The target was an Asp23/Gls24 family envelope stress response protein from Actinomycetes, possibly a single domain of it. The site was a largely nonpolar, alanine-rich surface formed by two helices and the loops following them. The binder was a 115-residue nanobody, numbered sequentially along its chain.

Target sequence: MSTPDAVAIERAVRAVPGVGAMHAGPHGTASSFTADGRIWGVRIAPDAIDIHVTSYPGLDLQALGKAVRAAVLAVAGDYAGKVRVHIEDLVEPDDLASDAGQPSPGRTS

Starting binder: QVQLVESGGALVQPGGSLRLSCAASGFWFDITVVRWYRQAPGKEREWVAGMSLGVPITSYEDSVKGRFTISRDDARNTVYLQMNSLKPEDTAVYYCNVLGDEQYWGQGTQVTVSS

Folding the sequences together gives this model.
Amino acid sequence: MSTPDAVAIERAVRAVPGVGAMHAGPHGTASSFTADGRIWGVRIAPDAIDIHVTSYPGLDLQALGKAVRAAVLAVAGDYAGKVRVHIEDLVEPDDLASDAGQPSPGRTS
Amino acid sequence: QVQLVESGGALVQPGGSLRLSCAASGFWFDITVVRWYRQAPGKEREWVAGMSLGVPITSYEDSVKGRFTISRDDARNTVYLQMNSLKPEDTAVYYCNVLGDEQYWGQGTQVTVSS
């Protein structure tokens, strides 16, 4: 059994239409550490993978959450835990373009 | 209810190729992932490959990367596993798995790689 790859998970999540950006979670602590650095918005534990993202406005958030969950499961291998999707904020695409980069830690929710 | 039927398993020599099919009857659920698993005798079932159907994201277990390719035919509700450069350690029963709101398993197809 291979350990889930946080880089692959982040890439898969960002590919889902309607996902704005990765989010550091309500306490700024949602991340994974990899050889290439910290991956925000992805926390991997034996019992759950927690994904934290922003969403574009006007979307069916249940459908978006299911799509993100499916994307994670497609790349998570034999992972047996739960996949939980947290949509932390709604952001306009123009706001994301001006703030391109990793999400800020320590965001209040 | 979704029914899954795997086919294409056979006896092949090392280095050979097979294409497995997983055909679904019934309704595909909204947002689903299709996965291939395998189980060799006396071993636990292990994940081989996965593909999300909404966003076509694929991934593979390390030992099959570059040799196996998962693909789909949306018109026929069918997913394929192309297996190239087969090795004796690929010998197993191969299972198709569909996960949406509920999880479904096929009955499996036997792949045997032996000289």
């Amino acid at each position: 059994m291979s350990t889930p790859d946080a880089v692959a998970i982040e890439r898969a999540v960002r590919a889902v239409p309607g996902v704005g950006a990765m989010h550091a979670g309500p306490h700024g602590t949602a991340s994974s550490f990899t050889a290439d650095g910290r991956i925000w918005g992805v926390r991997i534990a034996p019992d759950a993978i927690d994904i934290h993202v922003t969403s574009y406005p006007g979307l069916d958030l249940q459908a978006l959450g299911k799509a993100v969950r499916a994307a994670v499961l497609a790349v998570a291998g034999d992972y047996a835990g739960k996949v939980r999707v947290h949509i932390e904020d709604l952001v306009e695409p123009d706001d994301l373009a001006s703030d391109a980069g990793q999400p800020s830690p320590g965001r209040t929710s | 209810q979704v029914q899954l039927v795997e086919s294409g398993g056979a006896l092949v020599q090392p280095g050979g190729s097979l294409r497995l099919s997983c055909a679904a009857s019934g309704f595909w659920f909204d947002i689903t992932v299709v996965r291939w698993y395998r189980q060799a005798p006396g071993k636990e079932r292990e994940w081989v490959a996965g593909m999300s159907l909404g966003v076509p994201i694929t991934s593979y277990e390390d030992s099959v990367k570059g040799r196996f390719t998962i693909s789909r035919d949306d018109a026929r509700n069918t997913v394929y596993l192309q297996m190239n450069s087969l090795k004796p350690e690929d010998t197993a029963v191969y299972y198709c798995n569909v996960l949406g709101d509920e999880q479904y398993w096929g009955q499996g197809t036997q792949v045997t790689v032996s000289s």

All structures and effects on binding described here were computed, not measured.

Initially, the binder's CDR2 residues S52, V55, I57 and S59 covered much of the site. V33 in CDR1 and L99 in CDR3 met target L73, while framework W47 lay against target G77 and D78, with a backbone hydrogen bond to D78. Each mutant was built on and compared with the best design so far, called the reference. Changes were carried forward only when a mutant became the reference.

## Mutant 1

For V55A, S59N and D101E, the model indicated greatly impaired binding. In CDR2, V55 had rested against target V16 and P17, while S59 had touched target V75 and hydrogen-bonded to the backbone of A74. D101 in CDR3 had no stable partner. The mutant could not be placed reliably on the target, and the three effects could not be separated.

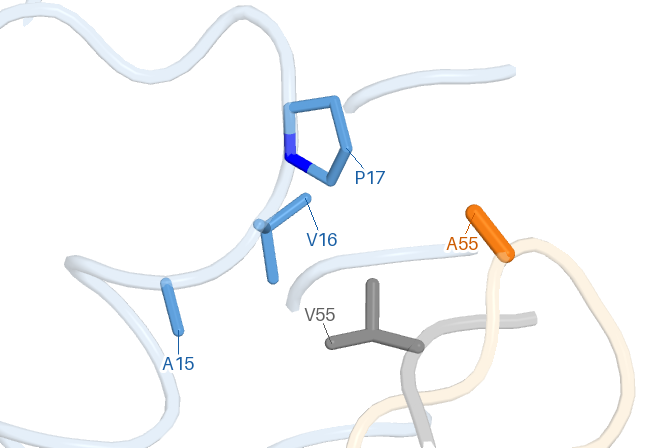
V55A near target A15, V16 and P17, with the old side chain in gray, the new one in orange and target residues in blue. The close-ups each come from a single predicted structure, whose polar contacts are dashed; the discussion ignores those that don't recur across predictions.

## Mutant 2

According to the prediction, I31S, R35N and T58S made the binder much worse at holding the target. In CDR1, R35 had only grazed target L73. Neither I31 nor, in CDR2, T58 had made lasting contact. These sparse contacts did not explain why the mutant lacked a dependable binding position.

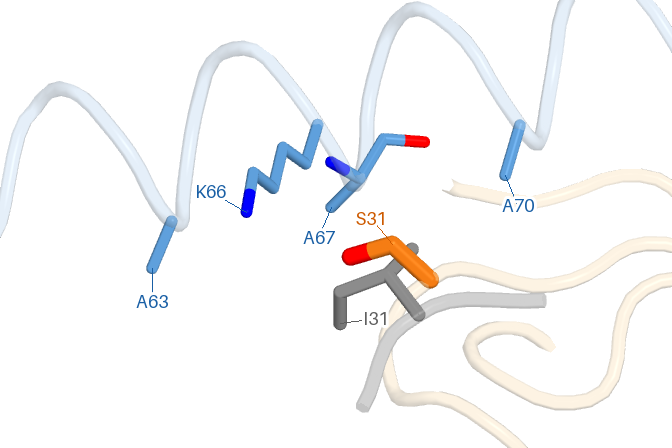
I31S overlaid on the earlier design's pose, near target A63, K66, A67 and A70.

## Mutant 3

With G100S, the binder was predicted to perform about like the reference, which was retained. G100 in CDR3 had brushed target R69, and serine formed no persistent contact. This peripheral position apparently had room for a small polar side chain but gained nothing from it.

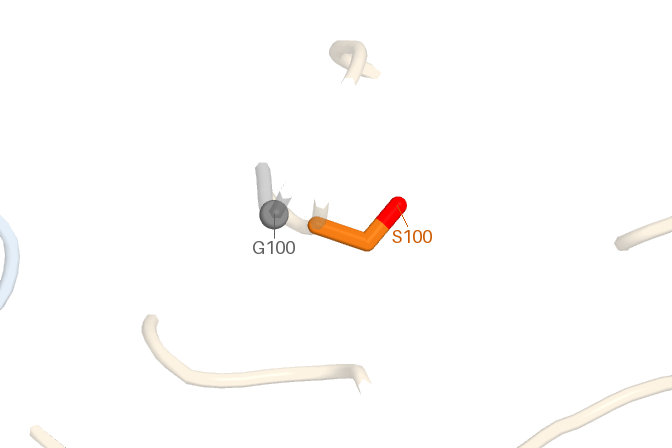
G100S, with no target residue close enough to be drawn.

## Mutant 4

Under G50W, predicted binding was far worse. G50 in CDR2 had lightly touched target A74, and the mutant had no well-defined binding mode. Glycine has no side chain and lets surfaces approach closely, so the large indole ring probably found no room against the helix.

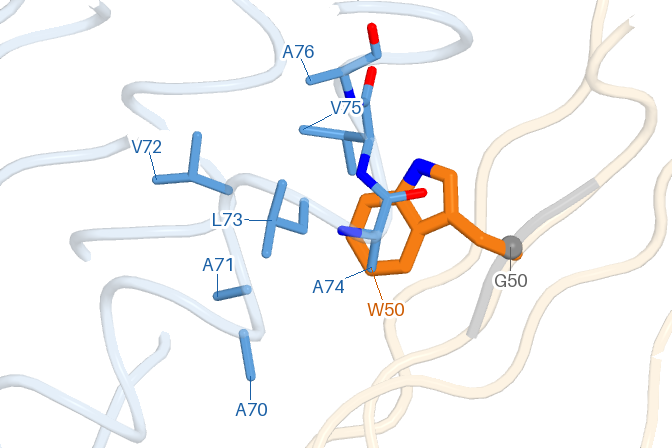
G50W overlaid on the earlier design's pose, beside target residues A70 to A76.

## Mutant 5

The model returned severely impaired binding for G50E. As with tryptophan, the light contact with target A74 gave way to an uncertain placement. Glutamate would also bring a charge against a nonpolar surface, but the loss with two such different residues suggested that space was the shared problem.

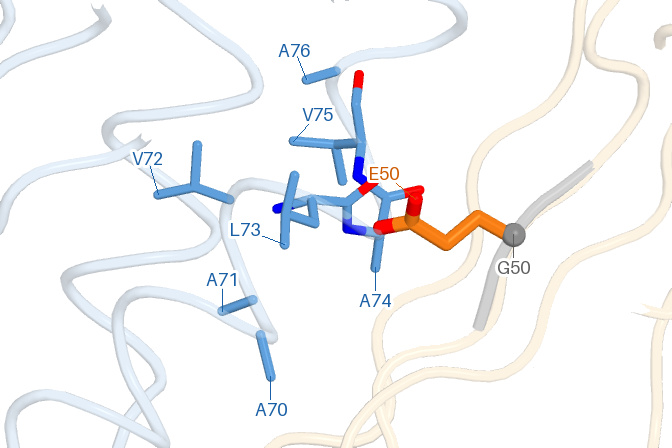
G50E overlaid on the earlier design's pose, beside target residues A70 to A76.

## Mutant 6

S52Y, S59Q and D101Y were predicted to leave the binder with a much weaker hold on the target. S52 had sat against target A70, S59 had engaged target A74 and V75, and D101 had been unengaged. No credible complex emerged. Tyrosine at 52 may have crowded the helix, although the other changes could also have contributed.

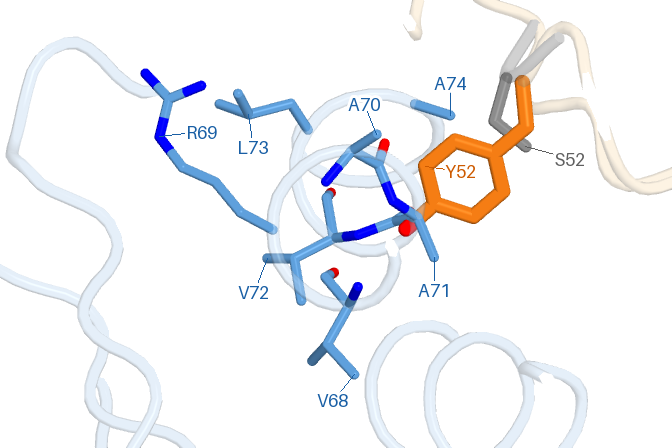
S52Y overlaid on the earlier design's pose, beside target residues V68 to A74.

## Mutant 7

Carrying V33L, S52A and G100S, the binder outperformed the reference in the prediction. V33 had contacted target L73, and the longer leucine also reached A74. At binder position 52, serine's contact with target A70 became light contacts from alanine to A70, A71 and A74. S100 skimmed target R69, as glycine had.

Greater nonpolar coverage of the helix was a plausible explanation. G100S alone had been neutral, which pointed toward the other two changes without distinguishing them. This mutant became the reference.

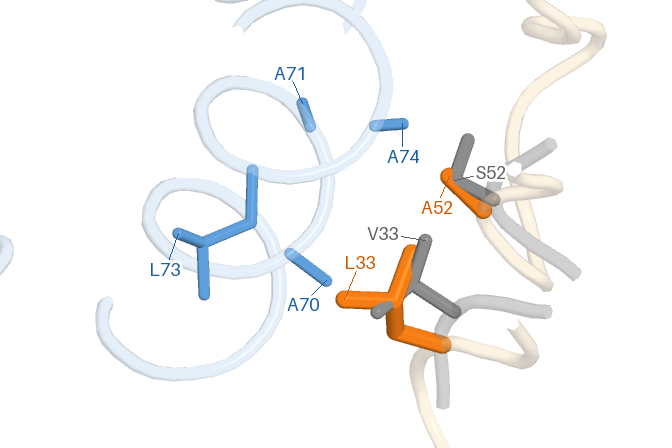
V33L and S52A near target A70, A71, L73 and A74.

## Mutant 8

With L33I, V55T and L99P, modelled binding was much poorer, and no reliable pose remained. L33 had covered target L73 and A74, V55 had met target V16, and L99 had grazed target R69 and L73. Isoleucine branches closer to the backbone than leucine, threonine adds polarity, and proline constrains a loop. Any of these could have disturbed the fit.

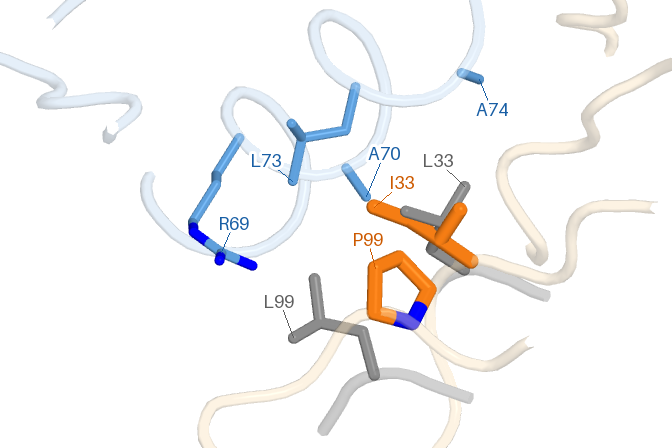
L33I and L99P near target R69, A70, L73 and A74.

## Mutant 9

Modelling of T32W, S59Y and L99F indicated heavily impaired binding. T32 in CDR1 had just reached target A70, S59 had rested on target V75, and L99 had lain at the edge of target R69 and L73. The mutant's placement was unresolved. Three added aromatic rings may have been too bulky for this surface, but none was tested alone.

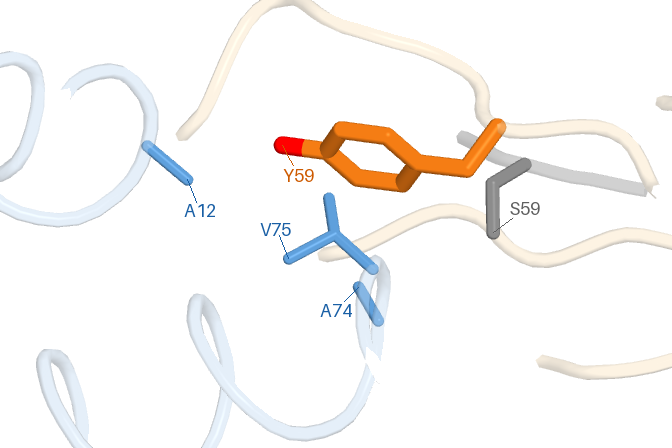
S59Y near target A12, A74 and V75.

## Mutant 10

By the prediction, L33F made the binder far less able to hold the target. Leucine had fitted against target L73 and A74, whereas phenylalanine yielded no convincing arrangement. Both residues are hydrophobic, so this isolated change suggested that the larger, rigid ring was the wrong shape for the available space.

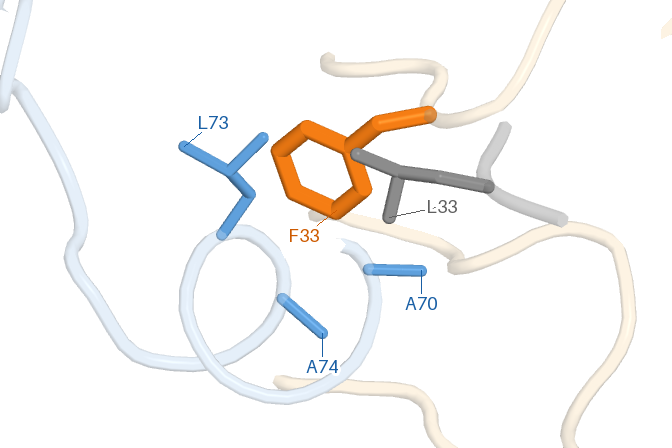
L33F near target A70, L73 and A74.

## Mutant 11

The binder with G54D and L99K fell far below the reference in predicted binding and could not be positioned with confidence. G54 in CDR2 had brushed target P17, and L99 had brushed target R69 and L73. Lysine could have been repelled by the arginine, or aspartate could have strained a turn suited to glycine.

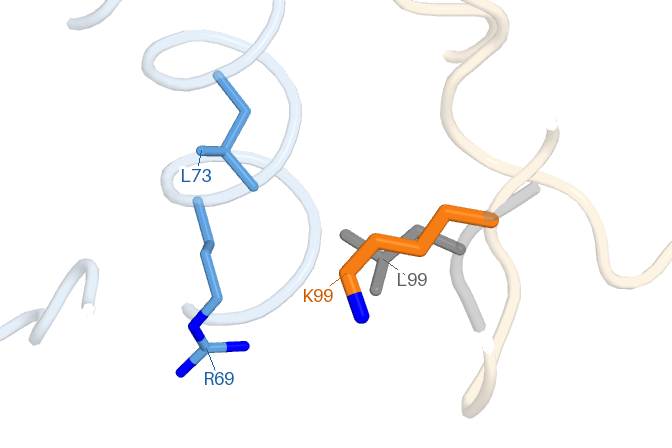
L99K near target R69 and L73.

## Mutant 12

Under V55A, predicted binding was better, and the mutant became the reference. Valine and alanine both lay against target V16, so the contacts did not explain the gain. The smaller side chain may have let CDR2 settle more comfortably. The result also suggested that mutant 1 had suffered from its other changes, although its background differed.

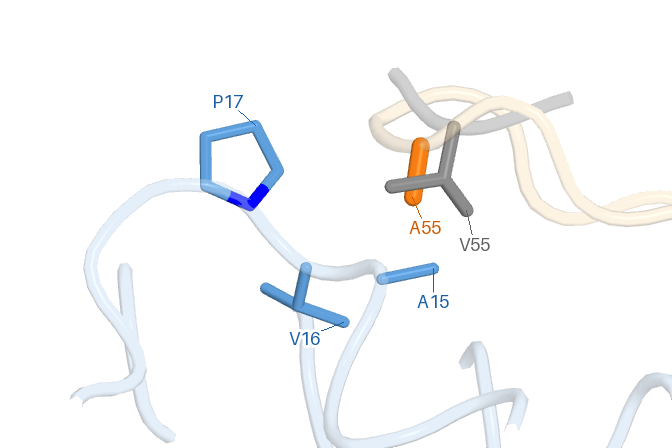
V55A near target A15, V16 and P17.

## Mutant 13

For I57V and S59D, the model showed improved binding, and both changes were carried into a new reference. I57 had contacted target A12, A15 and A71. The shorter valine kept only A12, while the neighboring binder residue P56 gained contact with A15. D59 rested on target V75, as serine had.

Trimming position 57 may have allowed the loop to reseat, but neither change was isolated. The contacts did not explain why aspartate was accepted beside a nonpolar residue.

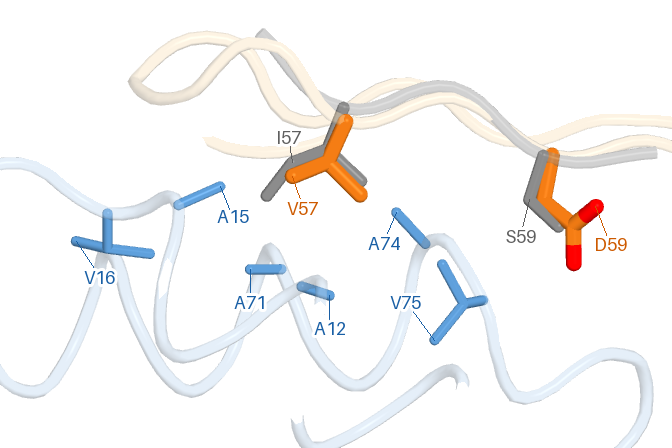
I57V and S59D near target A12, A15, V16, A71, A74 and V75.

## Mutant 14

The prediction was that L33A and V57I left the binder much worse at holding the target. L33 now spanned target A70, L73 and A74, but alanine retained only A70. Isoleucine at 57 added target A15 to valine's contact with A12, while binder P56 lost A15. Binder L99 gained contact with target A70 and L73, evidently without compensating. Reduced coverage at position 33 was a likely cause, though V57I may have contributed.

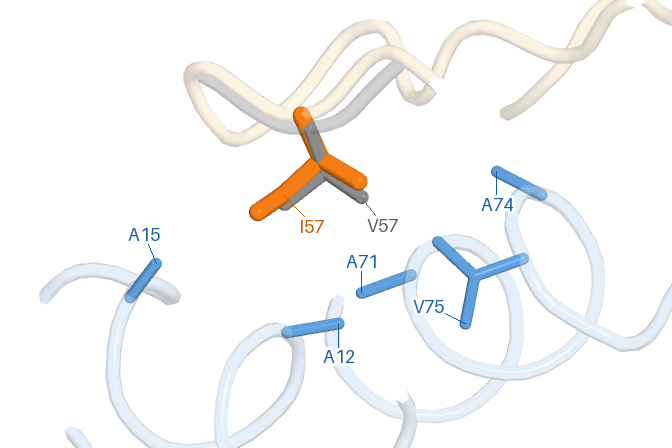
V57I near target A12, A15, A71, A74 and V75.

## Mutant 15

With V57I, S100A and D101G, the binder was computed to underperform the reference by a wide margin. V57 had contacted target A12, S100 had skimmed target R69, and D101 had by this stage formed a salt bridge with target K66. No dependable complex was obtained. Glycine removed the charge needed for that bridge and may have loosened CDR3, but its effect was not separable from the others.

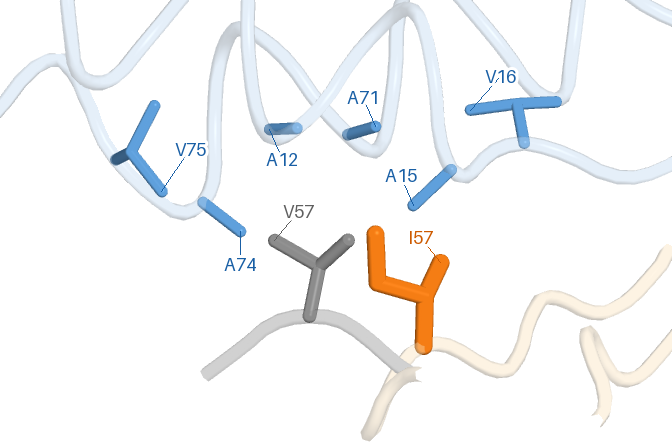
V57I near target A12, A15, V16, A71, A74 and V75.

## Mutant 16

Under V57I and D59L, expected binding was far weaker, and the pose became uncertain. V57 and D59 had contacted target A12 and V75, respectively. Leucine might seem the more natural partner for V75, but added hydrophobicity brought no benefit in this pairing. Isoleucine at 57 had been present in earlier references, which cast some suspicion on D59L.

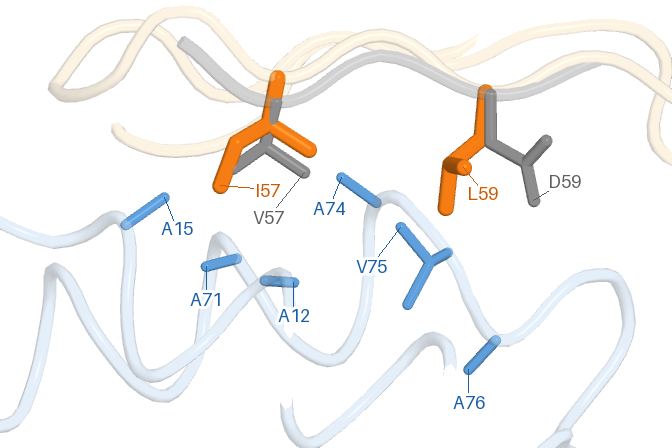
V57I and D59L overlaid on the earlier design's pose, near target A12, A15, A71, A74, V75 and A76.

## Mutant 17

The model reported greatly impaired binding for L33F and D59L. L33 had covered target A70, L73 and A74, and D59 had met target V75. The mutant had no trustworthy placement. L33F alone had produced a similar loss in mutant 10, so this result revealed little about D59L.

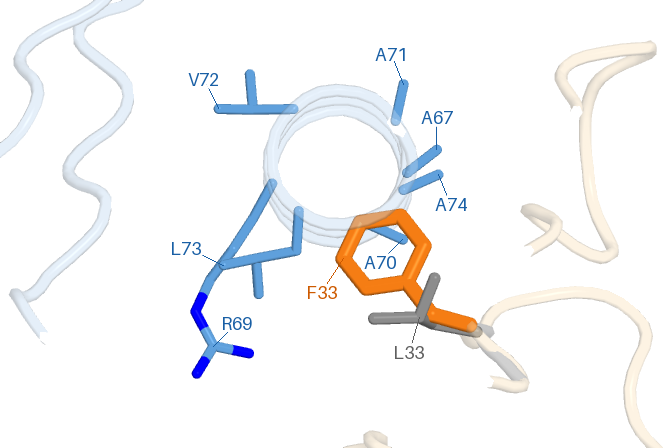
L33F overlaid on the earlier design's pose, near target A67 and R69 to A74.

## The resulting design

The best design was mutant 13, which carried V33L, S52A, V55A, I57V, S59D and G100S. Its predicted binding was far better than that of the starting binder, and its modelled interface was of moderate confidence.

Final binder: QVQLVESGGALVQPGGSLRLSCAASGFWFDITLVRWYRQAPGKEREWVAGMALGAPVTDYEDSVKGRFTISRDDARNTVYLQMNSLKPEDTAVYYCNVLSDEQYWGQGTQVTVSS

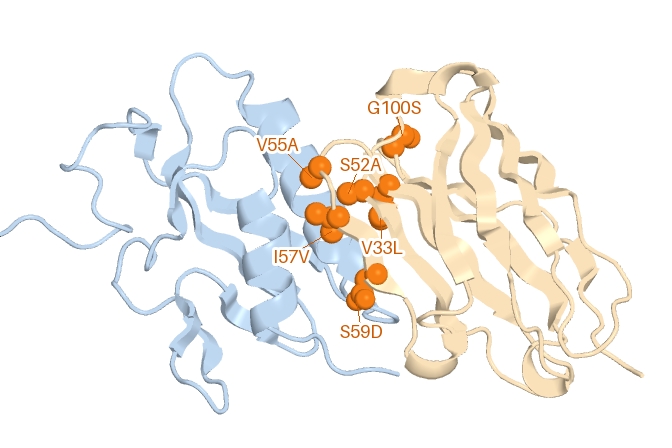
The whole final complex, with the target in pale blue, the binder in pale orange and side chains that differ from the start as orange spheres.

The predictions favored compact, mostly nonpolar side chains against this target. Leucine at binder position 33 covered target A70, L73 and A74. In CDR2, A55, P56 and V57 met target V16, A15 and A12, respectively, with glycine at 50 and alanine at 52 keeping the surface low. Position 59, beside target V75, accepted serine or aspartate. Around this core, binder W47, which was never varied, held target G77 and D78, L99 lay against target R69, and the negative charge of D101 paired with target K66.

The clearest changes to avoid, each tested alone, were phenylalanine at 33 and tryptophan or glutamate at 50. The predictions also disfavored mutants with alanine or isoleucine at 33, tyrosine at 52, asparagine, glutamine, tyrosine or leucine at 59, or any tested replacement of L99 or D101, although these always came with other changes. Overall, they favored a close fit of small and medium aliphatic side chains over added bulk.